A nanobody against a Mor transcription activator domain protein

The target was a Mor transcription activator domain-containing protein from Gammaproteobacteria: MNIQTPAARSTDPIGSHLAADEINEDGSRHVQQALVAGYLEDAYKRGVIKRHRGVTSRELAAMYGEDRYMIARRLPELVTAKRAVQGPKEETRKCDISGRQCREWWPSERVMDLIDKGEA

The starting binder was a nanobody, numbered here sequentially along its chain: QVQLQESGGGLVQAGGSLRLSCAASGTTSNINATGWYRQAPGKEREFVAAINQNGFEAYADSVKGRFTISRDNAKNTVYLQMNSLKPEDTAVYYCAVEKRNPASGSIDSYWGQGTQVTVSS

Modelled complex:
């Protein structure tokens, strides 16, 4: 069923009873991961994300009308899977939504390269 | 609480097209997203396409440009138009909805029984 480990360890304590729950959770996470990766890609195509300026999780959620907690949970998983990039911990930006210093996120380098080439 | 019925599968020659349908019935409120997955024998289930409540579409790289997801809210039905089919698209295709449970706030997944798509070379 799930050959690769999830991008983030979402269930640490015990995995001893997981067959049906794992299938349902894994399927839900895959849809959400695909949507969030798509949001990042679209935001780059539209010029909201630039190579020097990413988006915060709250900004991405507001832009696409998505649940902010879902976005926040999926982004680290995408980074582990090399489908997104997170800015360095010490390089935060003031979030346009929350007003707080937040880390920024980008689509993968591969995706940004492909989009840049298609526009050239 | 929600029942899903896939249809539209079958046998088709490479290069052909099929349109899958996923009709939802029962309690269809609070559906946040609908997705299509596929699973070939001996392989793990893989994501194919999804559409969220605002109409944003996402696709796996292997199907971009060939498959199109769409939704008809009046019929509570989501479609997957599959063009330029290849033998490697052969699989059981499942639709799934993600629904927010208003009582607990959790997101629940509901799955159909699947429809077989076979693409001959």
């Amino acid at each position: 069923m799930n050959i690769q480990t999830p991008a983030a360890r979402s269930t640490d304590p015990i995995g001893s009873h997981l067959a049906a729950d794992e299938i349902n959770e894994d399927g839900s996470r895959h849809v959400q991961q695909a949507l969030v990766a798509g949001y990042l890609e679209d935001a780059y195509k539209r010029g909201v994300i630039k190579r020097h300026r990413g988006v915060t999780s709250r900004e991405l959620a507001a832009m696409y009308g998505e649940d902010r907690y879902m976005i926040a949970r999926r982004l680290p998983e995408l980074v582990t899977a090399k489908r997104a990039v997170q800015g360095p911990k010490e390089e935060t930006r003031k979030c346009d939504i929350s007003g707080r210093q937040c880390r920024e996120w980008w689509p993968s380098e591969r995706v940004m390269d492909l989009i840049d080439k298609g526009e050239a | 609480q929600v029942q899903l019925q896939e249809s539209g599968g079958g046998l088709v020659q490479a290069g052909g097209s099929l349109r899958l349908s996923c009709a939802a019935s029962g309690t269809t409120s609070n559906i946040n997203a609908t997705g299509w997955y596929r699973q070939a024998p001996g392989k793990e289930r893989e994501f194919v396409a999804a559409i969220n409540q605002n109409g944003f579409e996402a696709y796996a790289d292997s199907v971009k440009g060939r498959f199109t997801i769409s939704r008809d809210n009046a019929k509570n039905t989501v479609y997957l138009q599959m063009n330029s089919l290849k033998p490697e698209d052969t699989a059981v295709y499942y639709c799934a909805v993600e629904k927010r449970n208003p009582a607990s706030g959790s997101i629940d997944s509901y799955w159909g029984q699947g429809t077989q798509v076979t693409v001959s070379s």

The site was mostly helical, centred on the target's S28 to D42. The binder's framework residues Y37 and F47 lay against target H30, V31 and A34, its CDR2 covered target L35, Y39 and Y64, and its CDR3 reached target S28 and Q32. Binder D61 and K64 formed salt bridges with target R110 and E41. All the structures and effects here came from computation, and none from experiment.

Each mutant was built on the baseline, meaning the best design so far, and compared with it. We began with N52W in CDR2, where the asparagine rested on target L35 and hydrogen-bonded to target Y39. When this swap was applied, contact with the target was predicted to weaken sharply. No reliable binding arrangement emerged, probably because the bulky indole could not reproduce the fit of a small polar amide.

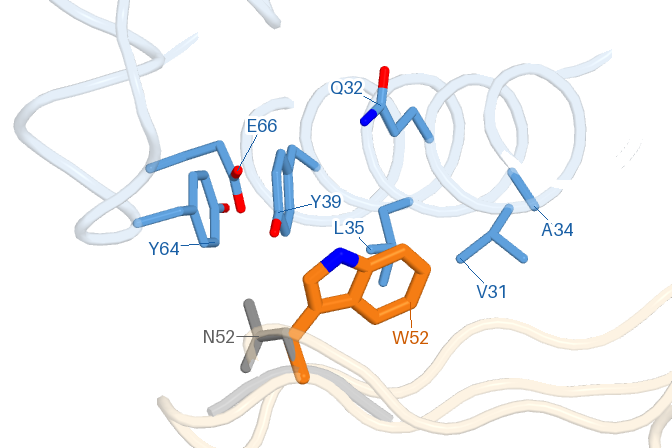
N52W on the baseline pose, with the old side chain gray, the new one orange and target residues, including L35, Y39 and Y64, blue. Each close-up shows one of several predicted models, with close polar atoms joined by dashes; the discussion ignores those that don't recur across predictions.

Next came A58G, also in CDR2, which removed a methyl group that touched target L35. Due to this swap, the modelled interaction was badly undermined, and the binder could not be placed with confidence. Glycine offers less nonpolar surface and loosens the backbone, and either might have mattered.

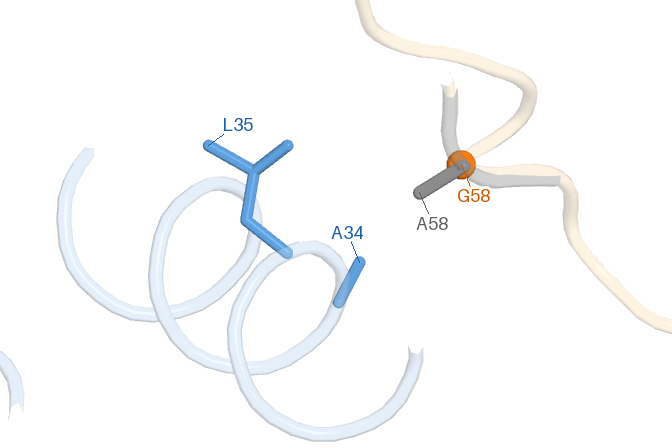
A58G on the baseline pose, beside target A34 and L35.

A58L+I107L+S109T enlarged that same alanine and altered two CDR3 residues, I107, which grazed target S28 and Q32, and S109, which grazed target N24 and S28. Upon these swaps, the complex was predicted to form about as readily, and the baseline stayed. In a shifted pose, L58 met target G38, T109 met target S28 and V31, and L107 touched target D67 and M70 while its backbone bonded to target Q32. However, binder A50 and N52 left target L35, and the salt bridge to target E41 broke. Gains and losses seemed to cancel.

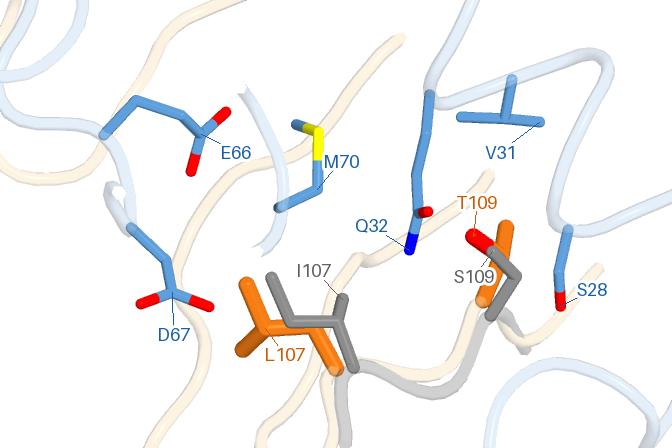
S109T and I107L, with the old binder laid onto the new pose, near target S28, V31, Q32, D67 and M70.

F56L changed the CDR2 phenylalanine that lay among target G38, Y39, D42 and Y64. With leucine there, the expected contact was far weaker, and no convincing pose was found. Greasiness alone was apparently insufficient, and a flat ring likely suited the two target tyrosines better than a branched chain.

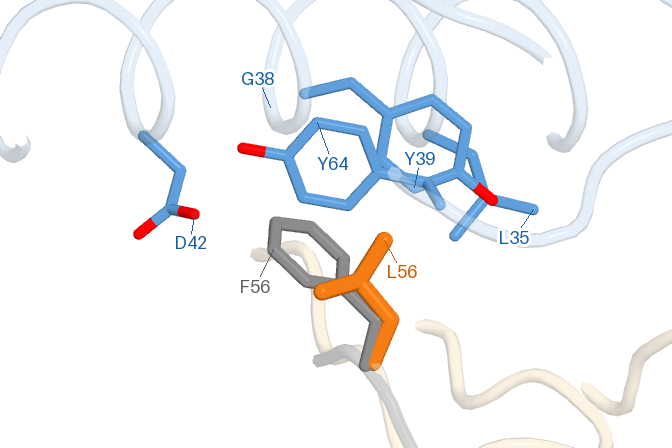
F56L on the baseline pose, among target G38, Y39, D42 and Y64.

E98G removed a CDR3 glutamate that leaned on target S28, V31 and Q32 and hydrogen-bonded to that glutamine. The predicted interaction was essentially undisturbed, and the swap was not kept. The pose moved, and glycine made no lasting contact, which suggested that this baseline could manage without the glutamate.

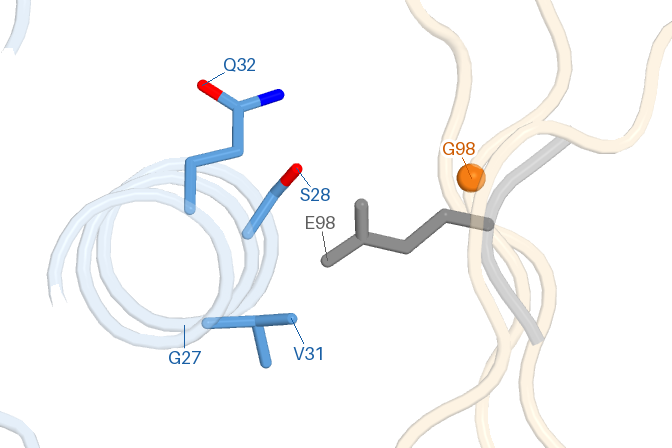
E98G beside target S28, V31 and Q32.

A33L+N52T+E98L combined a swap in CDR1, where A33 only brushed target V31 and L35, with changes to the hydrogen-bonding partners of target Y39 and Q32. Upon these swaps, the modelled complex formed much less readily and had no dependable geometry. Crowding or lost polar contacts could have been responsible, but no one swap could be blamed.

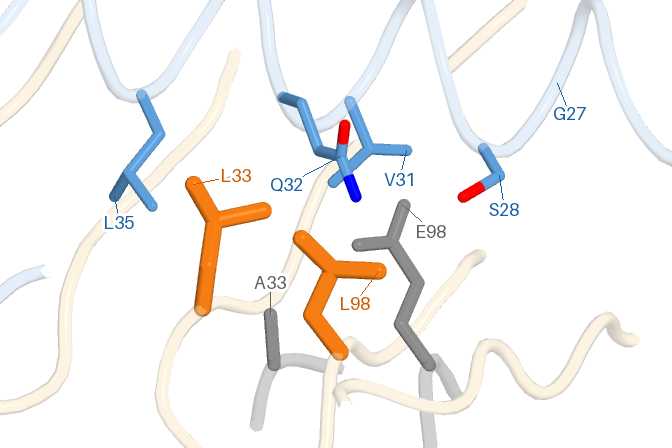
E98L and A33L near target S28, V31, Q32 and L35.

N54Y replaced a CDR2 asparagine that hydrogen-bonded to the backbone of target Y64. When it was applied, predicted contact fell steeply, leaving no trustworthy pose. Tyrosine can donate a hydrogen bond too, but its hydroxyl probably reached too far to stand in for the short amide.

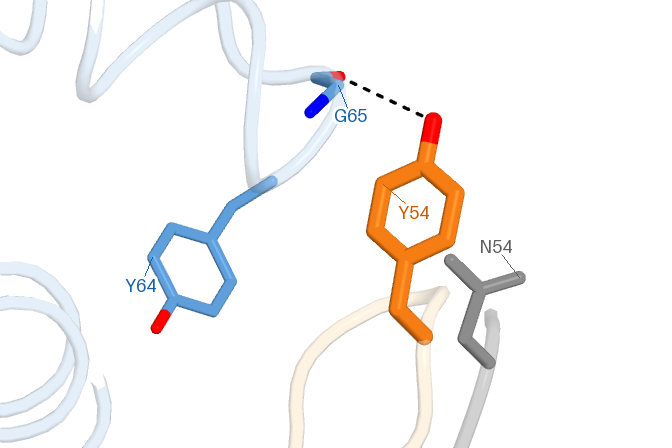
N54Y next to target Y64 and G65.

A50Q+F56V+A58V altered both CDR2 alanines on target L35, along with the ring beside target Y39 and Y64. Due to these swaps, the computed interaction was severely undermined, and the binder found no settled position. Losing the ring might have sufficed, given F56L, so the result said little about the alanines.

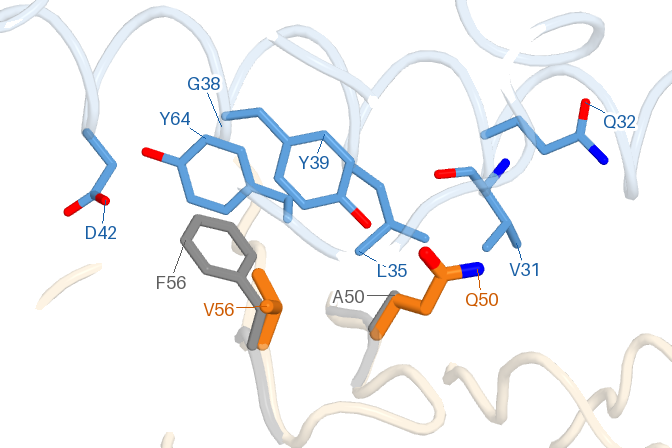
F56V and A50Q on the baseline pose, near target V31, L35, Y39 and Y64.

Q53N+F56W+S109T enlarged that ring, shortened a CDR2 glutamine that skimmed target G65, and added a methyl group near target N24 and S28. The complex was predicted to form far less readily, with no clear arrangement. S109T had appeared in a tolerated mutant, so an oversized ring was a plausible cause, though Q53N could not be excluded.

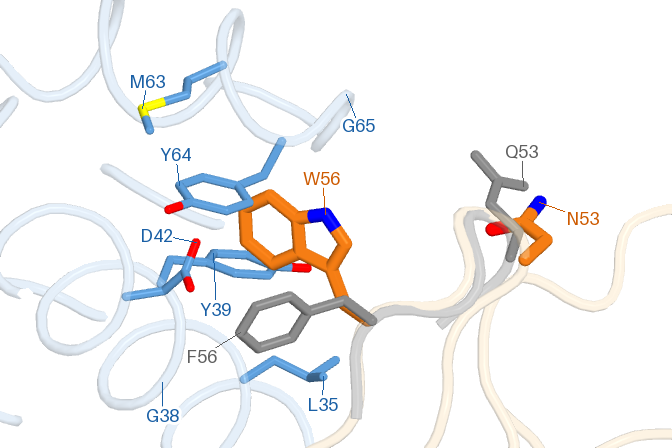
F56W and Q53N on the baseline pose, near target Y39, D42, Y64 and G65.

F56R+A58E+S109G put charges in place of the ring by target Y39 and D42 and the methyl on target L35, and removed the serine near target S28. When these swaps were applied, modelled contact weakened drastically, and no credible pose remained. Arginine could in principle pair with target D42, but burying charges on a largely nonpolar patch was probably costly.

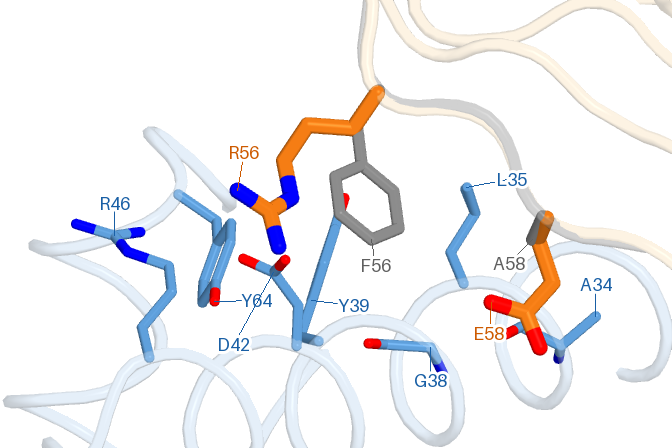
F56R and A58E on the baseline pose, near target L35, Y39, D42 and Y64.

D108S changed a CDR3 aspartate that had no consistent contact with the target. Due to this swap, the predicted interaction was reinforced, and the mutant became the baseline. The pose shifted, but serine made no consistent contact either, so the contacts did not explain the gain. Removing a negative charge may have helped near a site with several acidic residues.

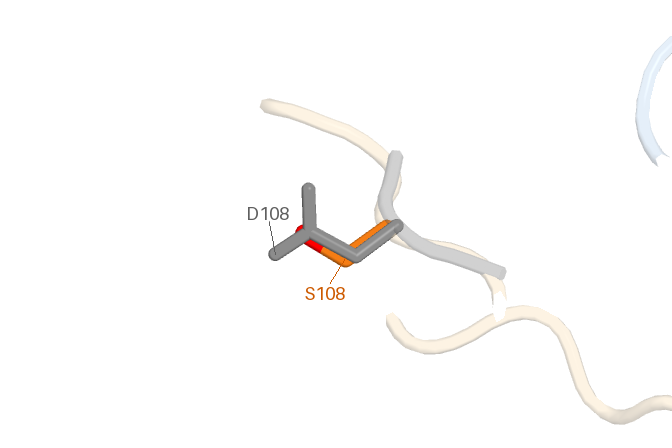
D108S, with the old binder laid onto the new pose and no target residue close enough to draw.

With S108 in place, N52R revisited the asparagine on target L35 and Y39. Upon this swap, the complex was expected to form much less readily, and it could not be modelled with any assurance. Like tryptophan, arginine is far larger than asparagine, and its ability to donate hydrogen bonds apparently did not make up for a poor fit.

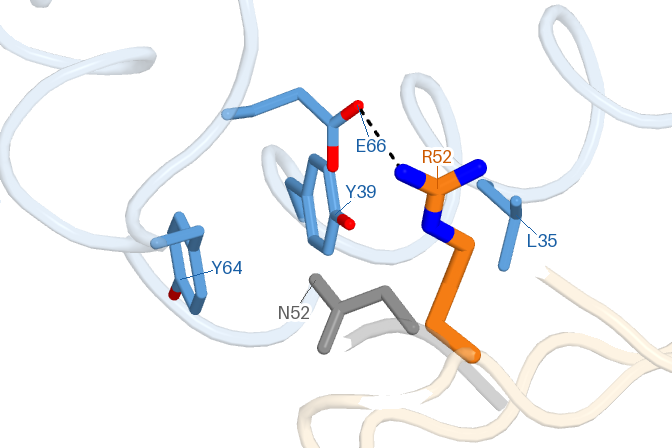
N52R among target L35, Y39, Y64 and E66.

E98N shortened and neutralized the glutamate on target S28, V31 and Q32. When it was applied, predicted contact persisted about unchanged, so the baseline stood. N98 kept only target S28, but in the shifted pose binder S109 bonded to the backbone of target N24, and binder Y37 reached target I3. These additions may have offset the loss.

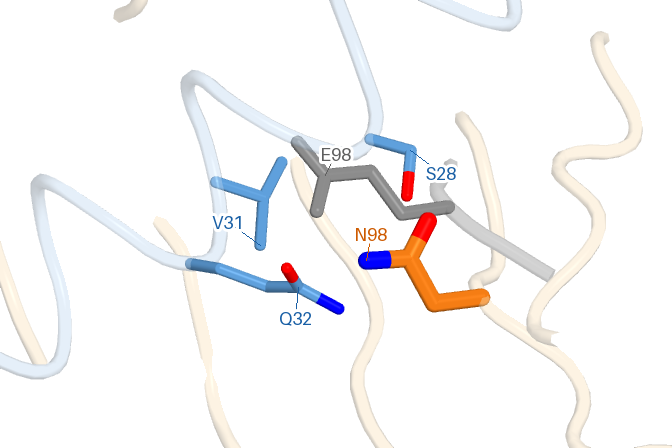
E98N beside target S28, V31 and Q32.

N52T+E57P+E98N again changed the partners of target Y39 and Q32, and put proline at a CDR2 position with no regular target contact. Due to these swaps, the modelled interaction was greatly undermined, and the pose became uncertain. E98N alone had been neutral, which pointed toward CDR2, where threonine might have missed target Y39 or proline might have strained the backbone.

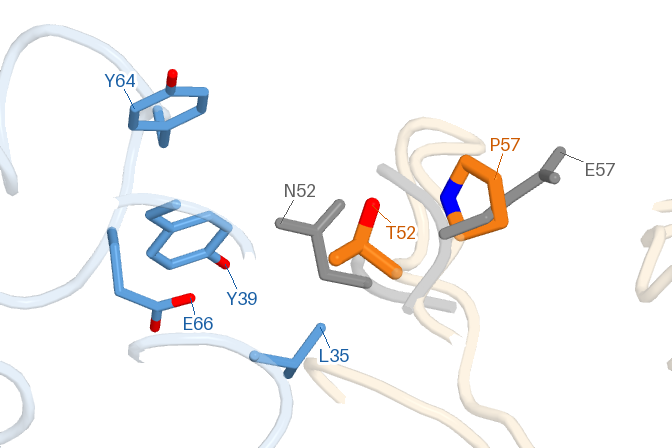
N52T and E57P on the baseline pose, near target L35, Y39, Y64 and E66.

N101S+I107T+Y110N lay entirely in CDR3. I107 just brushed target Q32, and the other two had no stable contact. Upon these swaps, the complex was predicted to form far more readily, and this became the baseline, with S108 retained.

The new side chains touched little, with only N110 grazing target D26 and G27. But the pose shifted, the backbones of binder V97 and K99 hydrogen-bonded to target S28, and binder W111 gained target H30. Binder Y37 gave up its side-chain contact with target V31, and binder A58 left target L35. The smaller, polar residues may have let CDR3 settle against the target, though no individual swap could be credited.

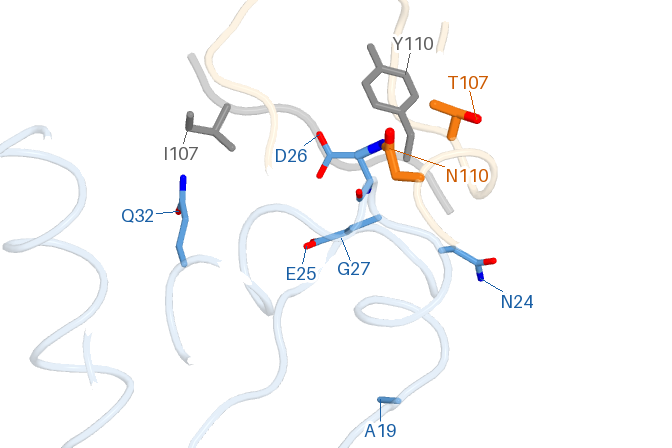
Y110N and I107T near target N24, D26, G27 and Q32.

On that baseline, N54I replaced the amide bonded to the backbone of target Y64. When it was applied, predicted contact weakened greatly. Isoleucine still touched target Y64 but could not form the bond, and as the pose moved, binder V97 and K99 lost their bonds to target S28. Together with N54Y, this suggested that a short hydrogen-bonding side chain here helped position the whole binder.

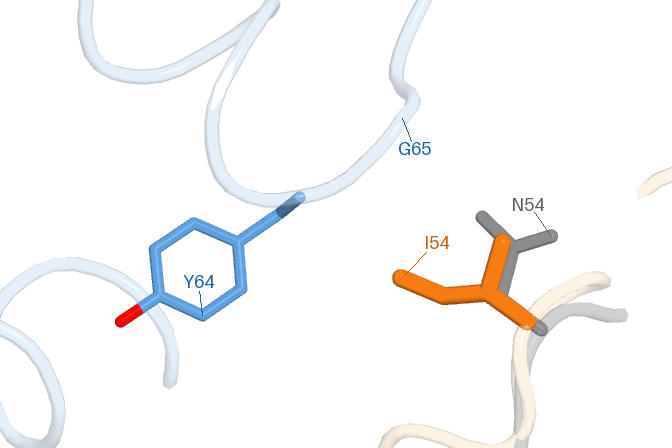
N54I next to target Y64 and G65.

E98Q kept the shape of the glutamate on target S28, V31 and Q32 but removed its charge. Due to this swap, the computed interaction was plainly undermined. Q98 touched the same residues without the hydrogen bond to target Q32, and binder W111 picked up target I23 and N24 in a shifted pose. Since glycine and asparagine had been tolerated on earlier baselines, that bond may have mattered only once CDR3 was reseated.

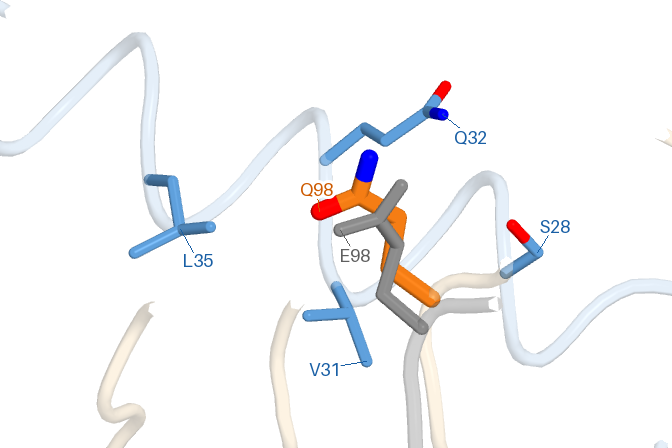
E98Q beside target S28, V31, Q32 and L35.

G35N+F56W+N110K enlarged a CDR1 glycine just within reach of target V31, the ring by target Y39 and Y64, and the asparagine grazing target D26 and G27. Upon these swaps, the modelled complex formed far less readily, with no reliable placement. Both mutants containing F56W had now fared badly, consistent with crowding, although neither isolated it.

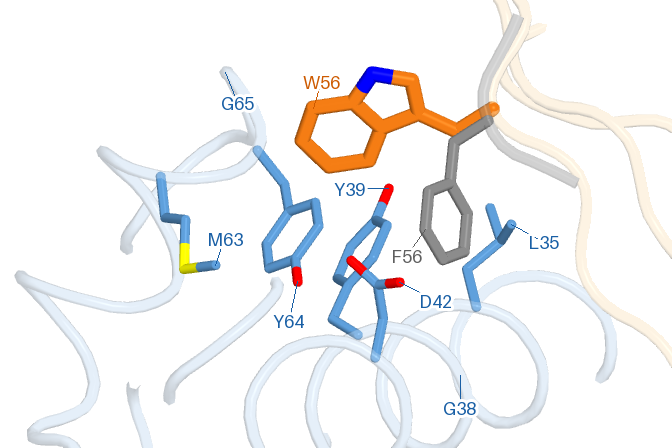
F56W on the baseline pose, among target G38, Y39, D42 and Y64.

The best design overall therefore carried N101S+I107T+D108S+Y110N. It was predicted to bind far better than the start, with moderate confidence in its modelled interface. Its sequence was: QVQLQESGGGLVQAGGSLRLSCAASGTTSNINATGWYRQAPGKEREFVAAINQNGFEAYADSVKGRFTISRDNAKNTVYLQMNSLKPEDTAVYYCAVEKRSPASGSTSSNWGQGTQVTVSS

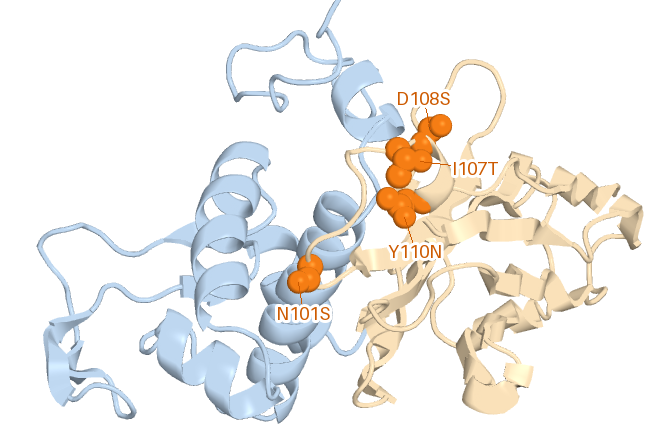
The whole final complex, with the target pale blue, the binder pale orange and the side chains that differ from the start as orange spheres.

So what did this target want? In the binder's CDR2, the predictions favored phenylalanine at 56 against target Y39 and Y64, asparagine at 52 for target L35 and Y39, and asparagine at 54 for the backbone of target Y64. They disfavored bulky residues at 52 and 54, leucine at 56 and glycine at 58. The framework supplied aromatic contacts through Y37, F47 and W111 on the target's G27 to A34 stretch, and salt bridges through D61 and K64, though these positions were never varied.

In CDR3, the predictions favored backbone hydrogen bonds from 97 and 99 to target S28 and, in that arrangement, glutamate over glutamine at 98 for target Q32. They also favored small, uncharged polar residues at 108 and, as a group, at 101, 107 and 110. The computed gains came from keeping CDR2 intact and changing CDR3 side chains that had hardly touched the target.